# Nanobody recognition of a TetR family regulator: side chains at a helical, acid-rich surface

## The starting pose

The target was a TetR family transcriptional regulator from Burkholderiales, a member of a family of typically DNA-binding proteins; the sequence used may be one domain of it. The binder was a nanobody. No binding was measured: the structures and the outcomes reported here were both computed with a structure prediction model.

Target sequence: MPTRRTDEEFAHELTRLLSTEGVSSLTIGEIAQRMRCSRRRLYEIAPTKEALFVGICRDVLADNLERGFAAAHRESDAARAVSAYLHAALHTSGLSKAALADLDAIDSGRAVFDDYQLARVRGLESLLDAGMRQGLMAQHNPRLVSEAILGAAYRLRNQQFLKETGLKMGDAFSEFYEIILNGLLCRPEAGAGTS

Starting nanobody: QVQLQESGGGLEQAGDSLRLSCAASGLIFGSNLRGWFRQAPGKEREFVAYIFSKSGVAYYTNSVKGRFTISRDNAKNTVYLQMNSLKPEDTAVYYCARSDFFPYLDEEESYDYWGQGTQVTVSS

Residues are numbered sequentially along each chain shown, not by an antibody scheme.

In the starting model, the nanobody sat on a helical surface where small hydrophobic patches lie among acidic and basic residues. In CDR1, Phe29 lay against the target's Ala11, Ile45, Ile56 and Asp59. In CDR2, Phe52 covered the target's Glu66 and Phe69, Lys54 formed a salt bridge with Asp63, Ser55 hydrogen-bonded to Glu66, and Val57 rested on Ala70 and His73. CDR3 supplied Phe101, set among the target's Arg58, Leu61, Val112, Asp115 and Tyr116, with Phe102 against Ala62 and Leu65. Further along that loop, Tyr104 covered Leu118 and Arg122, Leu105 met Phe69, and Glu107 paired with Arg122.

## The CDR3 tip

The first design carried one replacement, Pro103 to Asp. In the starting model, Pro103 made only light contact with the target's Asp115, Leu118, Ala119 and Arg122. The modelled interface deteriorated sharply, and the parent sequence was kept. Asp103 could not be placed reliably against the target. A likely reason is charge: the new acid would sit near the target's own Asp115.

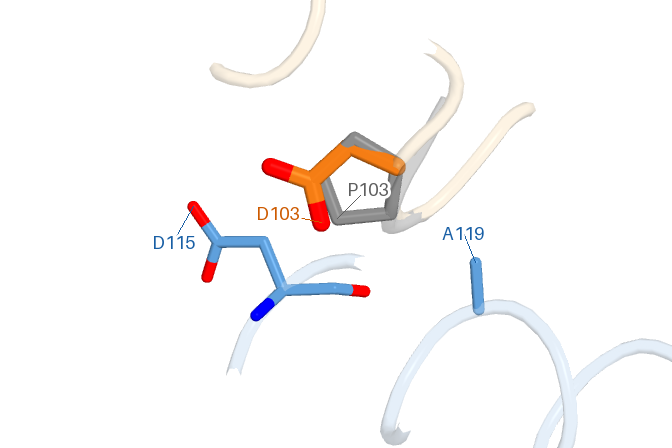
Close-up of Pro103 to Asp, with the old side chain in gray, the new one in orange and the target's Asp115 and Ala119 in blue. Only one of the repeated predictions is pictured each time, with dashes for its possible hydrogen bonds; the text counts only contacts that most of the models share.

The next design made the replacement Phe101 to Val, at the residue nestled among the target's Arg58, Leu61, Val112, Asp115 and Tyr116. Here the modelled interface deteriorated, and the parent sequence again stood. The model gave no dependable placement for Val101. Valine is much smaller than phenylalanine, so it probably left part of this patch uncovered.

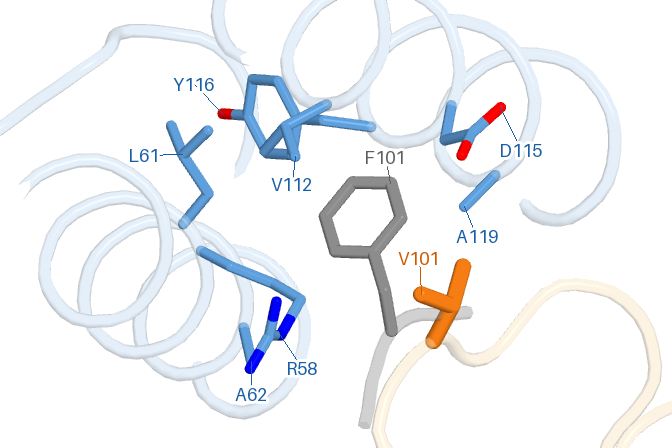
Close-up of Phe101 to Val beside the target's Arg58, Leu61, Ala62, Val112, Asp115, Tyr116 and Ala119.

Two replacements followed together: Asp100 to Tyr and Glu108 to Asp. Asp100 had rested on the target's Arg58, while Glu108 had no stable contact. The modelled interface improved, and both changes entered the parent sequence. Tyr100 covered the target's Arg58 and also reached Ala62; Asp108 remained without a stable contact. In CDR1, Leu27 gained contact with the target's Phe10, Ser31 with Ala62, and the backbone of Phe29 hydrogen-bonded to Asp59. The larger aromatic surface at position 100 may have helped, but the two replacements were not tested apart.

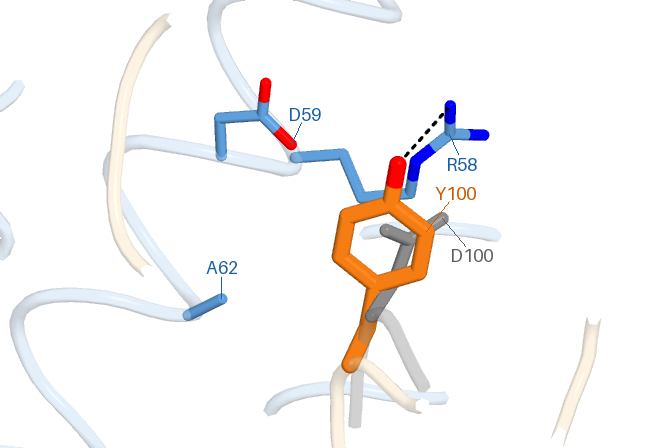
Close-up of Asp100 to Tyr with the target's Arg58, Asp59 and Ala62.

## Three loops together

The next design changed all three loops: Phe29 to Leu, Ser55 to Tyr and Phe101 to Arg. Phe29 had touched the target's Ala11, Leu14, Ile45, Ile56 and Asp59, with a backbone hydrogen bond to Asp59. Ser55 had hydrogen-bonded to Glu66 through both backbone and side chain. Phe101 had covered a broad patch from the target's Arg58 to Ala119. The modelled interface improved greatly, and all three replacements were carried forward.

The pose shifted as well. Leu29 settled among the target's Ile45, Leu52, Gly55 and Ile56. Tyr55 kept the backbone hydrogen bond to Glu66 and spread over Glu66, Arg67 and Ala70, while Arg101 formed a salt bridge with Asp115. The backbones of Gly30 and Asn32 now hydrogen-bonded to the target's Asp59, although Ser31 lost its contacts with Ala62 and Asp63. With three replacements and a moved pose, the gain cannot be assigned to any one of them.

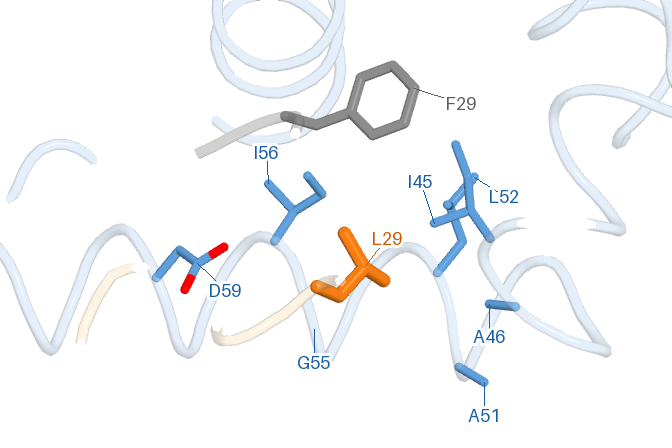
Close-up of Phe29 to Leu with the target's Ile45, Ala46, Ala51, Leu52, Gly55, Ile56 and Asp59.

Position 103 was then changed again, this time Pro103 to His. In the shifted pose, Pro103 touched the target's Asp115 and Leu118, and its backbone hydrogen-bonded to Arg122. The modelled interface improved, so His103 joined the parent sequence. His103 hydrogen-bonded to the target's Asp115 and lay against Leu118 and Arg122. The backbone of Phe102 also hydrogen-bonded to Asp115, whereas Arg101 lost its salt bridge there. Histidine offers a polar partner for the target's acid without adding another negative charge, which plausibly explains the gain.

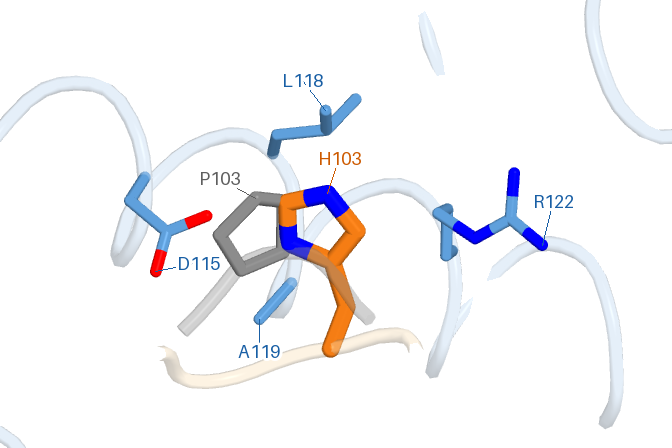
Close-up of Pro103 to His with the target's Asp115, Leu118, Ala119 and Arg122.

A paired design tested Leu29 to Met and Tyr55 to His. Leu29 sat among the target's Ile45, Leu52, Gly55 and Ile56; Tyr55 covered Glu66, Arg67 and Ala70. The modelled interface deteriorated, and neither replacement was kept. Met29 touched the target's Ala11, Ile45 and Ile56 but not Leu52 or Gly55. His55 gained a hydrogen bond to Asp63 and lost contact with Ala70, while Asn32 lost its backbone hydrogen bond to Asp59 and its hydrogen bond to Asp63. Poorer hydrophobic coverage may have contributed, though the two effects cannot be separated.

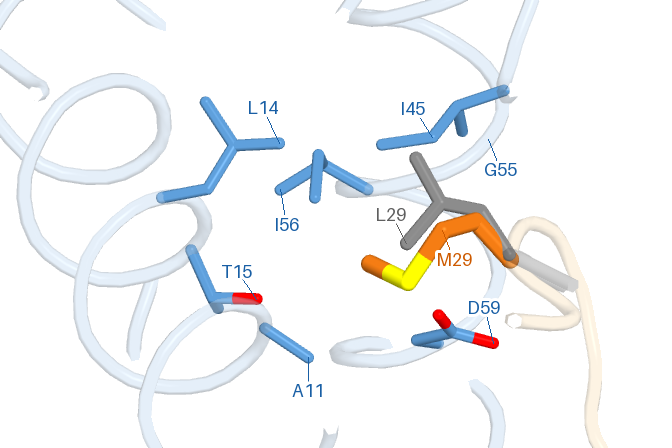
Close-up of Leu29 to Met with the target's Ala11, Leu14, Thr15, Ile45, Gly55, Ile56 and Asp59.

Another pair combined Leu33 to Tyr with Phe102 to Leu. Leu33 had no stable target contact. Phe102, by contrast, now filled the patch that Phe101 had occupied at the start, touching the target's Arg58, Leu61, Ala62, Leu65, Val112, Asp115 and Tyr116. The modelled interface deteriorated severely, leaving the parent sequence unchanged. Tyr33 reached the target's Ala62, but Leu102 touched only Ala62, Asp115 and Tyr116. In CDR1, Ile28 took up contacts with Asp7, Ala11 and Ile45 as Leu27 lost most of its own. The smaller side chain at position 102 is a plausible contributor, but the pairing leaves its share unknown.

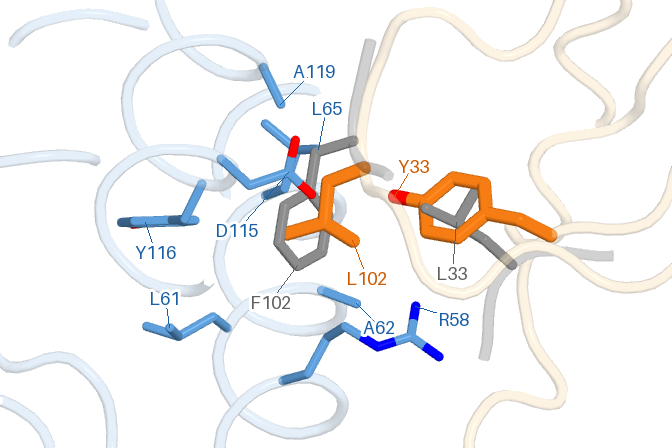
Close-up of Phe102 to Leu and Leu33 to Tyr with the target's Arg58, Leu61, Ala62, Leu65, Asp115, Tyr116 and Ala119.

## The CDR1 edge and the CDR2 ridge

Leu27 to Val was tested alone. Leu27 touched the target's Asp7, Phe10, Ala11 and Ile45, with a backbone hydrogen bond to Asp7. The modelled interface was essentially unchanged, and the parent sequence was retained. Val27 kept only Asp7 and Ile45. The lost contacts alone would suggest a penalty, so they do not explain this neutral result.

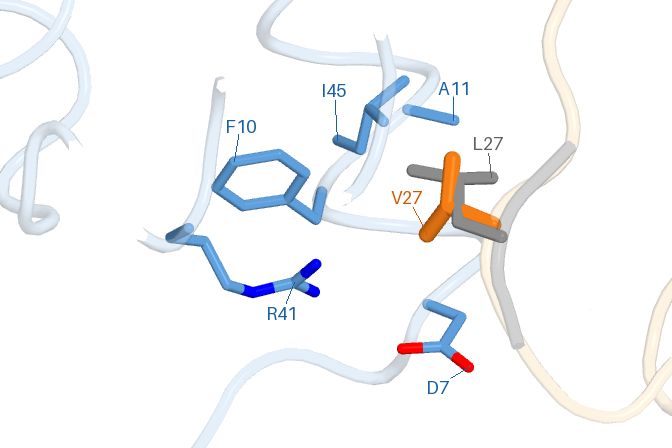
Close-up of Leu27 to Val with the target's Asp7, Phe10, Ala11, Arg41 and Ile45.

The next design joined Ser31 to Lys, Leu33 to Phe and Tyr55 to Lys. The Ser31 backbone hydrogen-bonded to the target's Asp59, Leu33 had no stable contact, and Tyr55 lay over Glu66, Arg67 and Ala70. The modelled interface deteriorated, and the three replacements were dropped. Lys31 only grazed the target and lost the bond to Asp59, while Phe33 reached Ala62. Lys55 kept the contacts of Tyr55 but brought its positive charge close to the target's Arg74. That repulsion may have counted against it, though the other changes could be equally responsible.

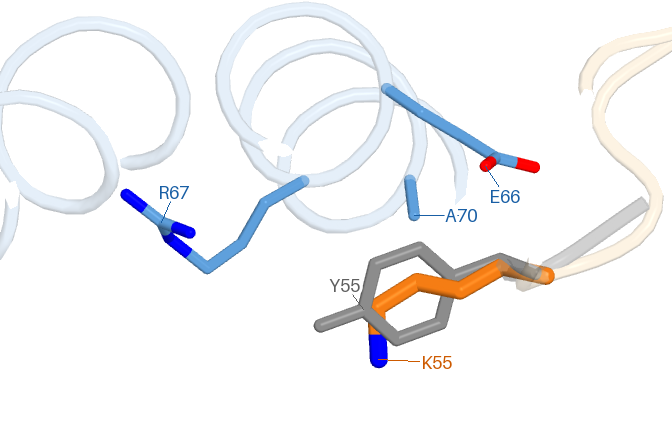
Close-up of Tyr55 to Lys with the target's Glu66, Arg67 and Ala70.

Two aromatic residues were then replaced at once, Phe52 to Asn and Phe102 to Ser. Phe52 covered the target's Leu65, Glu66 and Phe69; Phe102 filled the patch from Arg58 to Tyr116. The modelled interface deteriorated severely, and the parent sequence stood. Neither new side chain had a trustworthy position. Small polar groups probably cannot replace that much aromatic surface, although the design does not show which loss mattered more.

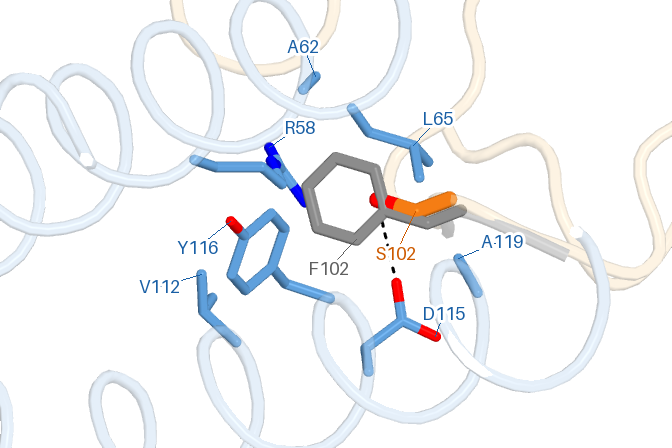
Close-up of Phe102 to Ser with the target's Arg58, Ala62, Leu65, Val112, Asp115, Tyr116 and Ala119.

Ser53 to Asp came next, at a residue that only brushed the target's Asp63 and Glu66. This single change caused a large deterioration in the modelled interface and was not retained. Asp53 sat close to the like-charged Glu66. Neighboring Lys54 formed a salt bridge with the target's Asp59, yet Leu27 lost its contacts with Phe10, Ala11 and Ile45. Repulsion between acids is the simplest likely cause.

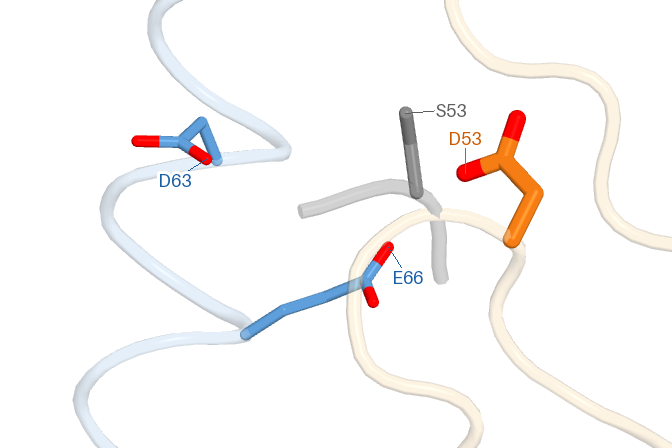
Close-up of Ser53 to Asp with the target's Asp63 and Glu66.

The adjacent replacement was Lys54 to Arg. Lys54 rested on the target's Asp63, and its backbone hydrogen-bonded to Glu66. The modelled interface held steady, with no meaningful change, and Lys54 remained in the parent sequence. Arg54 preserved both interactions and added a salt bridge with Asp63. Both side chains carry a positive charge suited to this acidic area, which may be why the exchange was neutral.

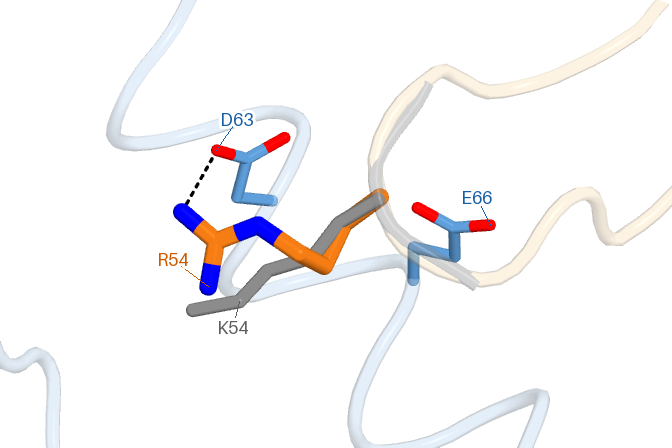
Close-up of Lys54 to Arg with the target's Asp63 and Glu66.

## The CDR1 pocket and its surroundings

A three-loop design combined Leu29 to Gly, Phe52 to His and Tyr104 to Asn. Leu29 sat among the target's Ile45, Leu52, Gly55 and Ile56, Phe52 covered Leu65, Glu66 and Phe69, and Tyr104 lay against Arg122. The modelled interface deteriorated severely, and nothing was carried forward. The pose shifted: Gly29 merely skimmed Ala11 and Asp59, His52 lost Leu65, and Asn104 had only a faint contact with Arg122. Lost side-chain bulk is a reasonable shared explanation, but no single position can be blamed.

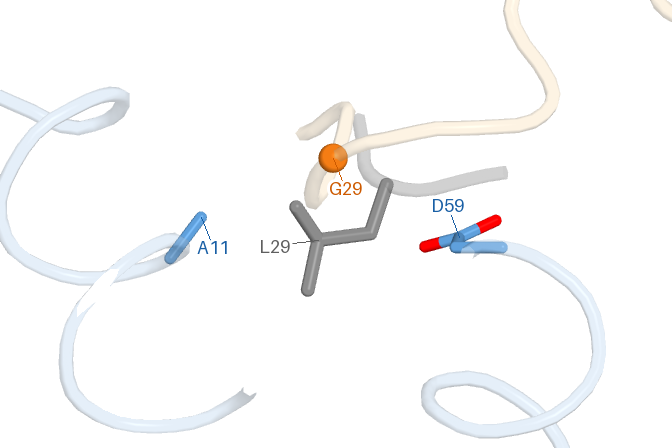
Close-up of Leu29 to Gly with the target's Ala11 and Asp59.

Next came Gly26 to Leu, Leu33 to Phe and Gly56 to Arg. Gly26 lightly touched the target's Asp7, Leu33 had no stable contact, and the Gly56 backbone hydrogen-bonded to Glu66. The modelled interface deteriorated, so the parent sequence was unchanged. Leu26 had no stable contact, Phe33 reached Arg58 and Ala62, and Arg56 kept the backbone bond. Ile28 again replaced Leu27 in several contacts. Added bulk may have disturbed CDR1, but the contacts do not identify a decisive change.

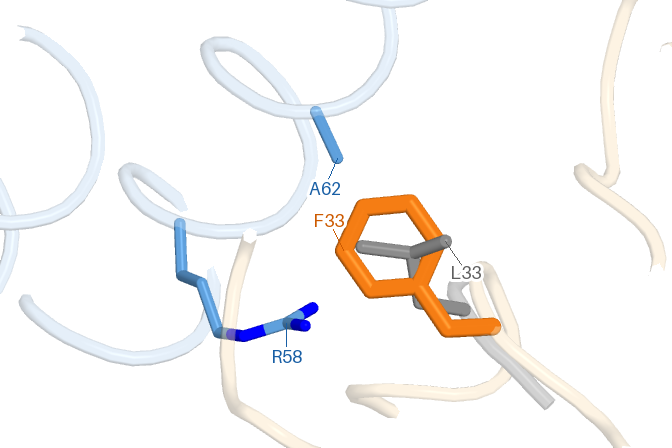
Close-up of Leu33 to Phe with the target's Arg58 and Ala62.

Asn32 to Asp and Phe52 to Leu were tested together. Asn32 hydrogen-bonded to the target's Asp59 through both backbone and side chain, and also to Asp63; Phe52 covered Leu65, Glu66 and Phe69. A severe deterioration of the modelled interface followed, and both replacements were set aside. Asp32 had no stable contact, and the backbones of Gly30 and Ser31 lost their bonds to Asp59. Leu52 kept Glu66 and Phe69 but not Leu65. An acid at position 32 would probably be repelled by the target's Asp59 and Asp63, though the change at position 52 may also have contributed.

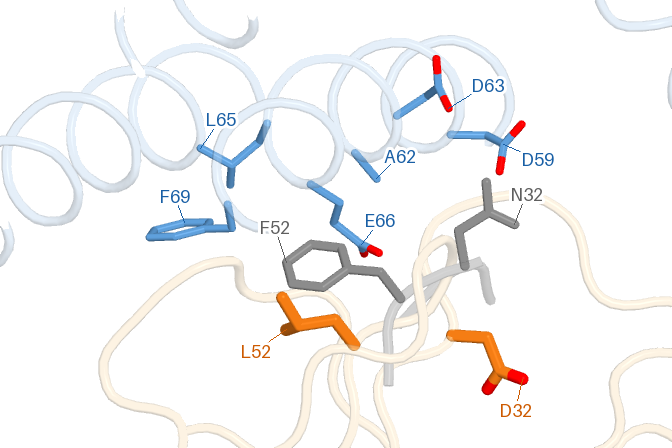
Close-up of Phe52 to Leu and Asn32 to Asp with the target's Asp59, Ala62, Asp63, Leu65, Glu66 and Phe69.

Leu29 to His isolated the CDR1 pocket, where Leu29 met the target's Ile45, Leu52, Gly55 and Ile56. The modelled interface deteriorated, and Leu29 was kept. His29 lay instead against the target's Asp7 and Glu8. A polar ring is probably a poor substitute for leucine in this largely hydrophobic setting.

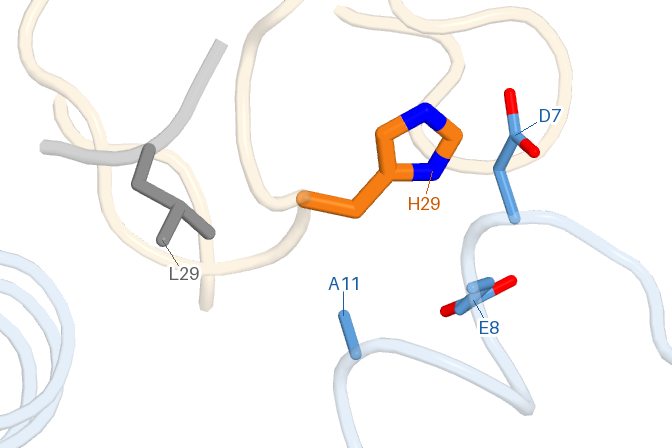
Close-up of Leu29 to His with the target's Asp7, Glu8 and Ala11.

Leu33 to Arg was also tested alone, at a position without a stable target contact. The modelled interface deteriorated severely, and the parent sequence remained in place. Arg33 formed a salt bridge with the target's Asp59 and touched Ala62, while Leu27 lost Asp7, Phe10 and Ala11. The new salt bridge evidently did not offset the damage in the model; the larger, charged side chain may have disturbed CDR1.

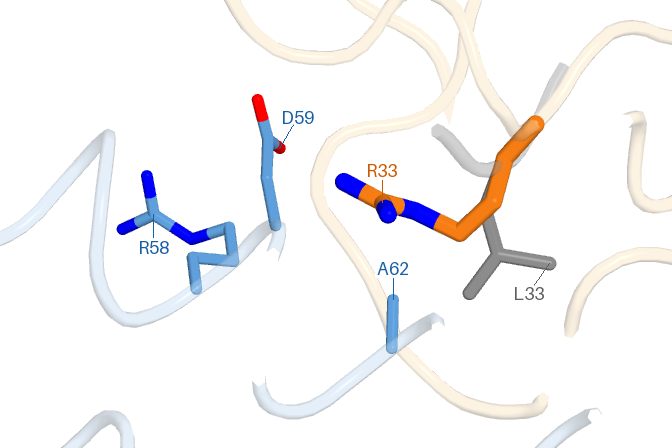
Close-up of Leu33 to Arg with the target's Arg58, Asp59 and Ala62.

## The resulting interface

The best design was therefore the parent sequence formed when His103 was added. It differed from the start by Phe29 to Leu, Ser55 to Tyr, Asp100 to Tyr, Phe101 to Arg, Pro103 to His and Glu108 to Asp. Its modelled interface was far better than the starting one and was predicted with confidence. One blemish remained: the binder's Arg98 sat near the like-charged Arg58 of the target.

Final nanobody: QVQLQESGGGLEQAGDSLRLSCAASGLILGSNLRGWFRQAPGKEREFVAYIFSKYGVAYYTNSVKGRFTISRDNAKNTVYLQMNSLKPEDTAVYYCARSYRFHYLDEDESYDYWGQGTQVTVSS

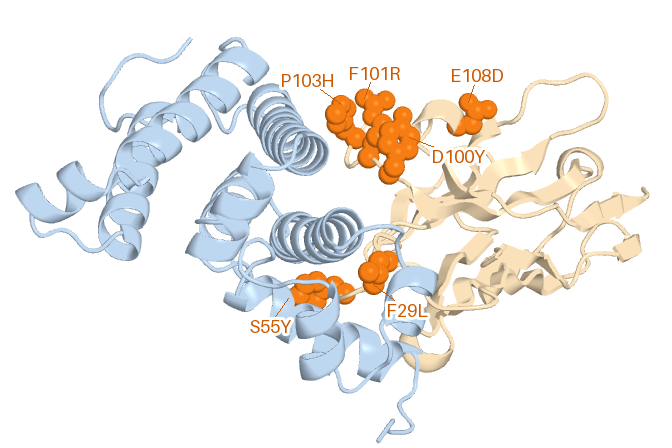
The whole final complex, with the target in pale blue, the binder in pale orange and the side chains that differ from the start as orange spheres.

## What this target wants from a binder

The predictions favor a medium-sized hydrophobic side chain at position 29, facing the target's Ile45, Leu52, Gly55 and Ile56. Leucine arrived in a successful combination, and histidine alone was worse; methionine and glycine also fared worse, but alongside other changes. Position 27 tolerated either leucine or valine.

Large aromatic side chains appear to suit positions 52 and 102, where phenylalanine covers the target's Leu65 and Phe69 and the patch from Arg58 to Tyr116. Every smaller or more polar replacement there accompanied a large deterioration, but always in combination. Tyrosine at position 55 is favored with similar caution.

Near the target's acids, charge matters. The predictions favor a positive side chain at position 54, with lysine and arginine equivalent, and histidine at position 103 to meet Asp115. They disfavor aspartate at positions 53 and 103, each tested alone, and probably at position 32, where asparagine can hydrogen-bond to Asp59 and Asp63. Position 33 is best left as leucine: arginine alone was costly despite its salt bridge, and the aromatic replacements appeared only in weaker combinations. A new contact is therefore not enough by itself; it also has to leave the surrounding loop in place.